# Fitting a nanobody to a CBS domain-containing protein

Target, a CBS domain-containing protein from the Terrabacteria group: MLTVADIMTPNVTTIASGATVAEAIDLMQQRQIRALLVEHRSQDMPFGMVTERDIVYTVVARGHNPEKVLVQDIMRQPCISLAPHLTIQEASQVLSDTSMQRAPVVQDGRLLGVISVTDIFMRGISEPALSH

Starting nanobody: QVQLQESGGGLVEAGGSLRLSCLGSGLISRLYAVGWFRQAPGKEREFVASILWKSGIANYADSVKGRFTISRDNAKNTVYLQMSSLKPEDTAVYYCAGYLYDGREVWGQGTQVTVSS

Here is the predicted structure of the unmutated complex.
Amino acid sequence: MLTVADIMTPNVTTIASGATVAEAIDLMQQRQIRALLVEHRSQDMPFGMVTERDIVYTVVARGHNPEKVLVQDIMRQPCISLAPHLTIQEASQVLSDTSMQRAPVVQDGRLLGVISVTDIFMRGISEPALSH
Amino acid sequence: QVQLQESGGGLVEAGGSLRLSCLGSGLISRLYAVGWFRQAPGKEREFVASILWKSGIANYADSVKGRFTISRDNAKNTVYLQMSSLKPEDTAVYYCAGYLYDGREVWGQGTQVTVSS
Repeated sequence: MLTVADIMTPNVTTIASGATVAEAIDLMQQRQIRALLVEHRSQDMPFGMVTERDIVYTVVARGHNPEKVLVQDIMRQPCISLAPHLTIQEASQVLSDTSMQRAPVVQDGRLLGVISVTDIFMRGISEPALSH
Repeated sequence: QVQLQESGGGLVEAGGSLRLSCLGSGLISRLYAVGWFRQAPGKEREFVASILWKSGIANYADSVKGRFTISRDNAKNTVYLQMSSLKPEDTAVYYCAGYLYDGREVWGQGTQVTVSS
């Protein structure tokens, strides 16, 4: 039974909510990633998320200067989160229900990784059994 | 503010059946899934079954597949675990867990299931 924990990306790149969008762009391009998790300030607050699509649609398309826009001004919060024991079908259904392409994987309030549609497509759909 | 309460545990003979209930109260719209886990003495807690609240998609651990059925009744805010063909190795404390969209987990107090040979 293939789960979120089996295919998620365990190294999560984060950014502070007070960082500029220019900083977010640089980090995303340097690490070749499509989204950043935005750090929460306390355990009672949900994570945020900023994606390449958010930046393109809300900053670039509108001609705003990325050096003058903060991550907190465009981020999605709350960011939905998924439990690590969910199967790929369960995770896919929640992502579909919420129109999200990725979600942090959280257990007992601890961030374990991020799962994305790309992770599911590349690692979750036709994973051959290694016992072959 | 989501709270969960298990019921339905007890003593049953091998080969028998038992139905557990997990009643949810509070802000139920914040749940996306409910799962059942169990912990036998001296063992780590293990996944048993889960169900997505909205769609009803269910999933089972291999050890219980074909014997256990998880279901939900959204009108009663209740998730059920129907256990059949019970074996002594199913003896454990069974917990229900709710998973919220913001990443929090809520857990019930647990209910004991004992399967005698």

Residues are numbered sequentially along each chain, not by an antibody scheme. The site comprised a target loop around I80 to T87, the helix after it, and a strand and loop around V106 to D108. Binder Y32 in CDR1 lay against target L82, L86 and V94, while CDR2 faced the helix. Framework F37 and F47 joined Y99 of CDR3 around target H85.

Each candidate was made from the template, the best design so far, and compared with it. All structures and binding effects here came from computation, not experiment.

## 1. L100->W + Y101->V

Our model suggested that L100->W + Y101->V hindered recognition of the target. In CDR3, L100 had only grazed target S81, but Y101 had rested on target I80 and T98 and formed a backbone hydrogen bond with S81. The candidate could not be placed reliably. Valine may have been too short to replace the ring, or tryptophan too bulky for its position.

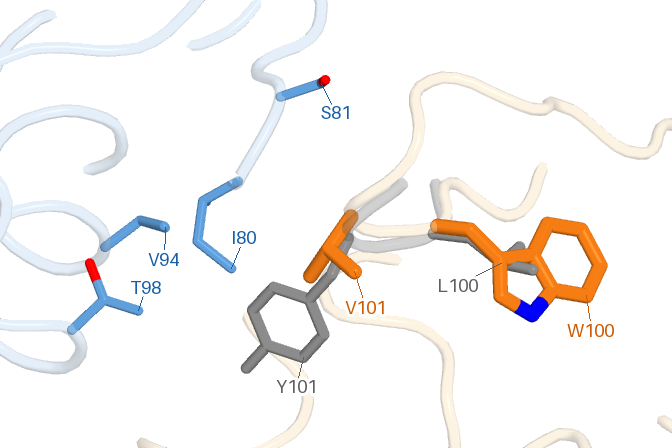
Y101->V and L100->W near target I80, S81, V94 and T98, with old side chains gray, new ones orange and target residues blue. Only one of the repeated predictions is pictured each time, with dashes for its possible hydrogen bonds; the text counts only contacts that most of the models share.

## 2. I57->V + G103->Y

Consider I57->V + G103->Y, which greatly worsened predicted binding. I57 in CDR2 had leaned on target Q89 and Q93, and G103 in CDR3 had skimmed target S81 and V106. No dependable pose emerged. Glycine allows close approaches and unusual backbone angles, so tyrosine was a plausible culprit, though the shorter valine could have contributed.

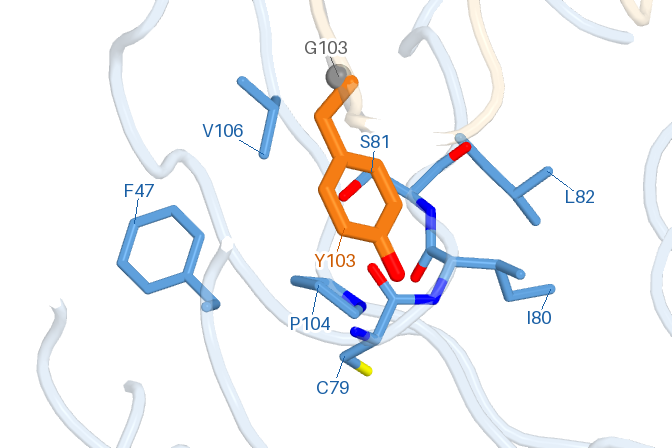
G103->Y laid onto the template's pose, near target I80, S81, L82 and V106.

## 3. N59->R + Y101->V

With N59->R + Y101->V, predicted binding went down sharply. N59 in CDR2 had sat against target T87. Arginine might have paired with nearby target E90, but the complex was too uncertain to show it. The recurrence of V101 cast suspicion on losing the tyrosine, without proving the case.

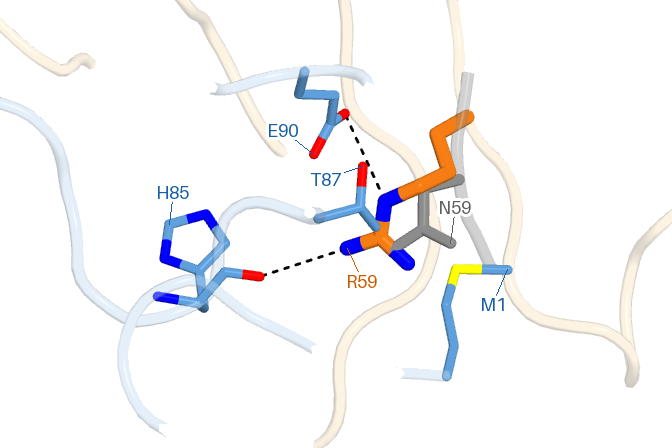
N59->R near target H85, T87 and E90.

## 4. S55->E + Y101->L + G103->Y

Once S55->E + Y101->L + G103->Y was made, binding was expected to be much poorer. S55 in CDR2 had touched target Q93, and glutamate would add negative charge near an already acidic helix. Both CDR3 positions under suspicion changed too. Without a credible pose, these effects could not be separated.

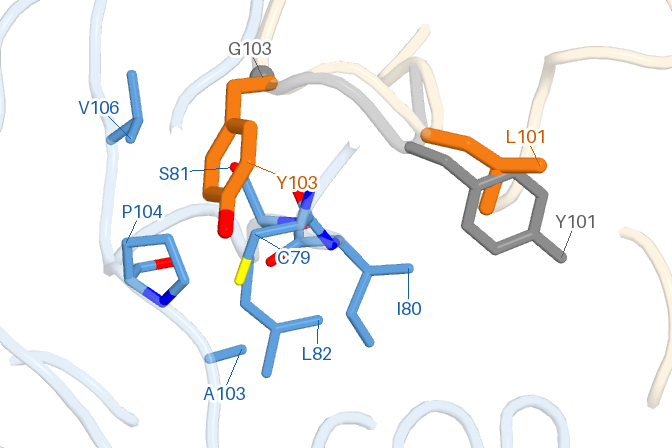
G103->Y and Y101->L laid onto the template's pose, near target I80, S81, L82 and V106.

## 5. A33->N + I57->M + Y99->W

Introduced into this binder, A33->N + I57->M + Y99->W greatly improved predicted binding. A33 in CDR1 had made no steady contact, whereas asparagine hydrogen-bonded to target H85 and lay against L86. M57 kept target Q89 and traded Q93 for E90. W99 retained the tyrosine's contacts with target A83 and H85, reached Q107, and hydrogen-bonded to the V106 backbone. Tryptophan offers both a broader ring and an NH donor, which probably suited this spot between loop and strand.

Elsewhere, binder Y32 reached target I80, and binder N59 and E105 gained hydrogen bonds to the target backbone. Binder S50 lost its bond to target E90, Y101 its bond to S81, and L52 its contact with V94. No mutation could take sole credit, and all three entered the template.

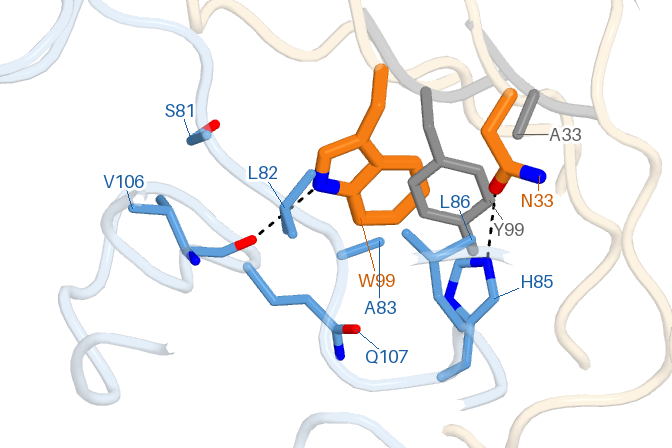
Y99->W and A33->N near target A83, H85, L86, V106 and Q107.

## 6. W99->Y + Y101->I

For W99->Y + Y101->I, the predicted direction of binding was steeply downward. Tyrosine at 99 still touched target A83 and H85 but gave up Q107 and the V106 hydrogen bond. I101 kept target I80 but missed T98, and binder D102 and G103 lost their contacts with target P78 and S81. The smaller side chains seemed to loosen CDR3 at several points.

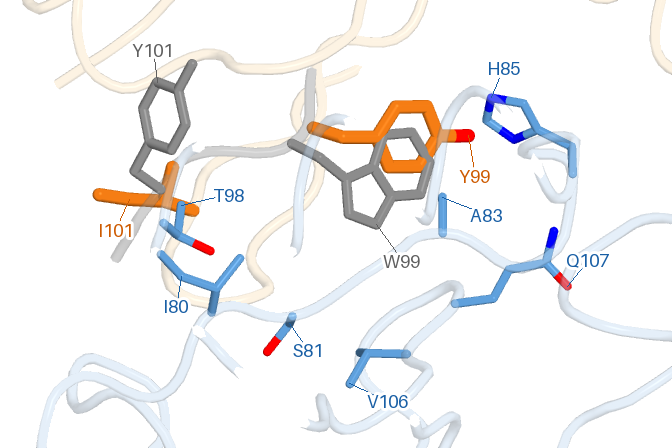
W99->Y and Y101->I near target I80, A83, H85, T98, V106 and Q107.

## 7. Y32->I + W99->Q

The model suggested that Y32->I + W99->Q severely hindered recognition. Y32 had covered hydrophobic target I80, L82 and V94 while hydrogen-bonding to the backbone of S81 and A83. Isoleucine has no hydroxyl, and glutamine lacks tryptophan's broad face. The candidate found no convincing placement, plausibly because both aromatic anchors were gone.

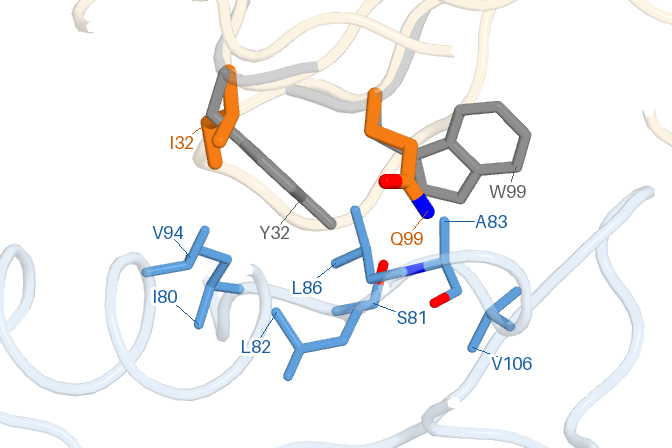
W99->Q and Y32->I laid onto the template's pose, near target I80, L82, A83, V94 and V106.

## 8. S50->G

Take S50->G, which improved predicted binding. This CDR2 serine, no longer hydrogen-bonded, had only brushed target H85 and E90, and glycine stayed in faint contact with E90. No new contact explained the gain, though removing an unpartnered hydroxyl may have eased the fit. G50 was carried forward.

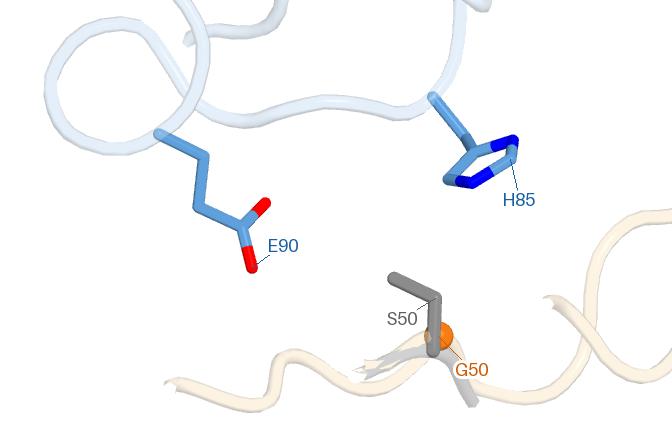
S50->G near target H85 and E90.

## 9. E105->L

After E105->L, predicted binding dropped steeply. This CDR3 glutamate had looked awkward beside the like charge of target D108. Yet it had also lain against target Q107 and D108 and hydrogen-bonded to the backbone of D108 and G109. Leucine made only glancing contact. The salt bridge from binder R45 to target D108 vanished, as did the bond from binder W99 to target V106. The glutamate's network apparently outweighed any repulsion.

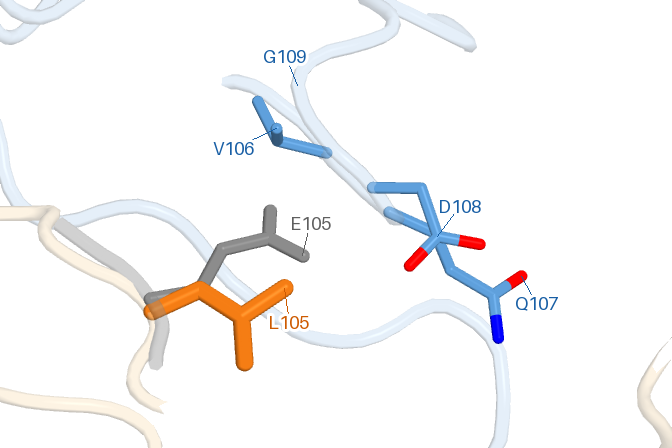
E105->L near target V106, Q107, D108 and G109.

## 10. Y32->A + W99->Y

With Y32->A + W99->Y in place, binding was likely to be far poorer, and the model settled on no clear pose. Alanine could neither cover target I80, L82 and V94 nor supply tyrosine's hydroxyl. Y99 had been compatible with a defined pose in the starting design and candidate 6, so losing Y32 was the likelier reason that none appeared here.

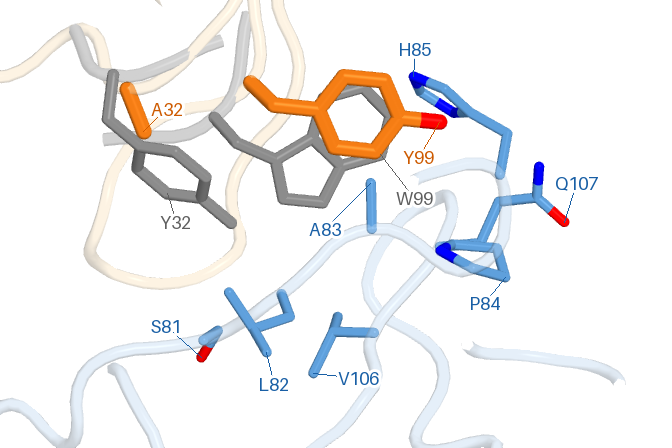
W99->Y and Y32->A near target S81, L82, A83, H85, V106 and Q107.

## 11. G50->D + A58->V

In this binder, G50->D + A58->V badly impaired predicted binding. Both CDR2 residues had lightly touched target E90. The nanobody now took a different pose, with D50 hydrogen-bonded to target H64, outside the original site, and V58 making no steady contact. An aspartate facing E90 could have been repelled, although the bulkier valine might also have mattered.

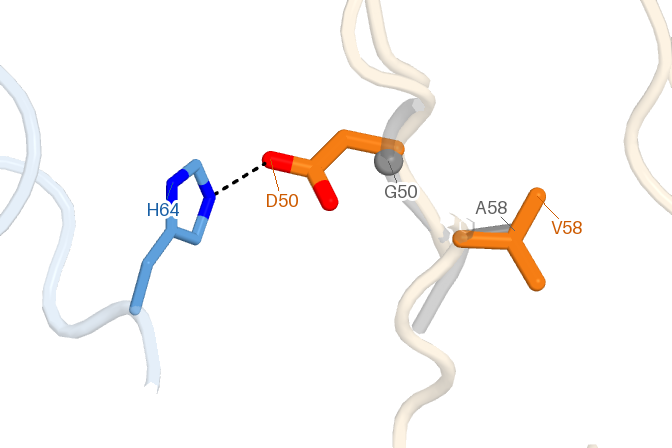
G50->D and A58->V near target H64, with the old binder laid onto the new pose.

## 12. L31->I + G35->A

For L31->I + G35->A, predicted binding moved upward. Position 31 in CDR1 made no steady target contact with either side chain. Position 35 had made none as glycine, but alanine's methyl group met target H85, and binder F37 gained contact with target Q107. Filling a small gap beside the histidine was the simplest reading, though I31 could have helped indirectly. Both joined the template.

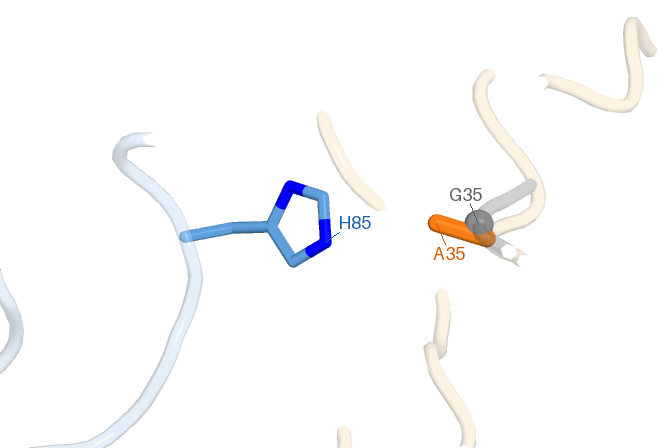
G35->A beside target H85.

## 13. A35->Q + L52->R + G103->R

Our model suggested that A35->Q + L52->R + G103->R strongly hindered recognition. A35 had sat against target H85, L52 in CDR2 had spanned target E90, Q93 and V94, and the G103 backbone had hydrogen-bonded to target S81. No trustworthy pose remained. Each replacement was longer and more polar, and any could have crowded a close fit.

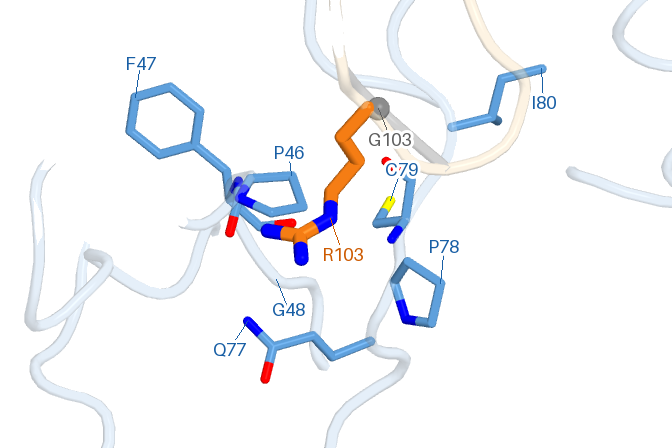
G103->R laid onto the template's pose, near target P46, P78, C79 and I80.

## 14. S55->M + Y101->W + E105->Y

Consider S55->M + Y101->W + E105->Y, which left predicted binding much worse. M55 touched target Q93 but lost serine's hydrogen bond to it. W101 kept target I80 and T98. Y105 retained the bond to target G109 but lost Q107 and the D108 backbone bond. Binder N33, L52 and R104 also shed contacts. Extra bulk apparently did not replace well-placed polar groups.

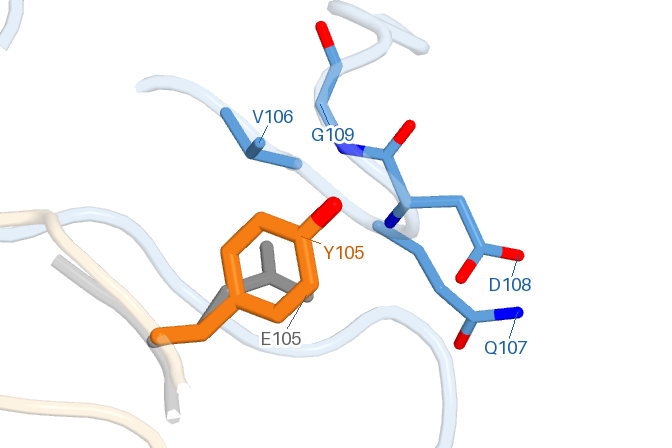
E105->Y near target V106, Q107, D108 and G109.

## 15. D102->L + G103->R

With D102->L + G103->R, predicted binding fell a long way. D102 had rested on target P78, whereas leucine lay against C79 and formed a backbone hydrogen bond with it. R103 lost glycine's bond to target S81 and only grazed D44, P46 and S81. Binder R104 lost its packing on target P46, and E105 its packing on D108. The new bond seemingly came at the cost of a shifted CDR3.

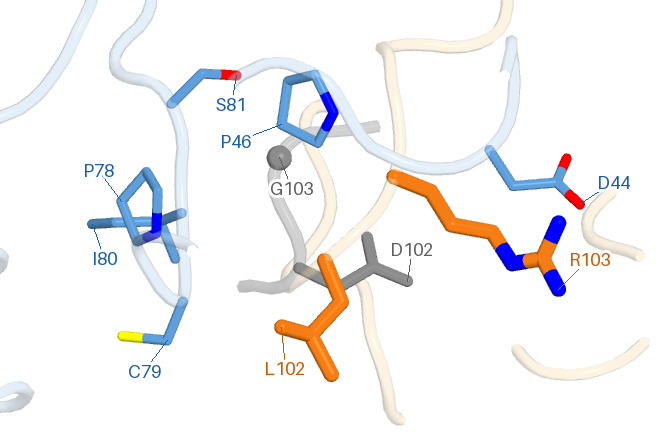
G103->R and D102->L near target D44, P46, P78, C79 and S81.

## The resulting design

The best design was candidate 12: QVQLQESGGGLVEAGGSLRLSCLGSGLISRIYNVAWFRQAPGKEREFVAGILWKSGMANYADSVKGRFTISRDNAKNTVYLQMSSLKPEDTAVYYCAGWLYDGREVWGQGTQVTVSS

It carried L31->I + A33->N + G35->A + S50->G + I57->M + Y99->W. Its predicted binding was far better than the starting nanobody's, and its interface was modelled with confidence.

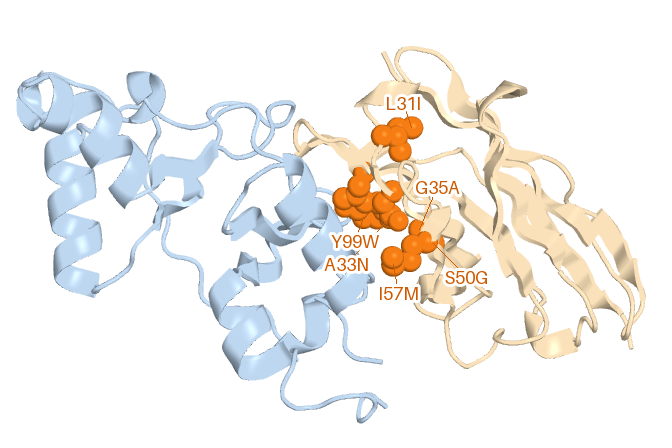
The final complex, with the target pale blue, the binder pale orange and side chains that differ from the start as orange spheres.

## What this target wants

The predictions favored aromatic anchors that could also hydrogen-bond to exposed backbone: binder Y32 on the target's I80, L82 and V94 patch, and binder W99 reaching from target H85 to V106 and Q107. They also favored keeping binder Y101 over target I80 and T98. Around target H85, the preferred binder had a polar N33 and a small A35 alongside framework F37 and F47, with glycine at nearby position 50.

Along the target helix, the favored design packed with binder L52 and M57, hydrogen-bonded through S55 and N59, and paired K54 with target D97. Near target D108, it relied on the backbone-binding glutamate at binder 105, with binder R45 supplying the opposite charge.

The predictions argued against shrinking the aromatic anchors, putting large residues at binder 35 or 103, adding acid near target E90, and replacing E105 with a hydrophobic residue. Only S50->G and E105->L were tested alone, so the other preferences remain inferences from combined mutations.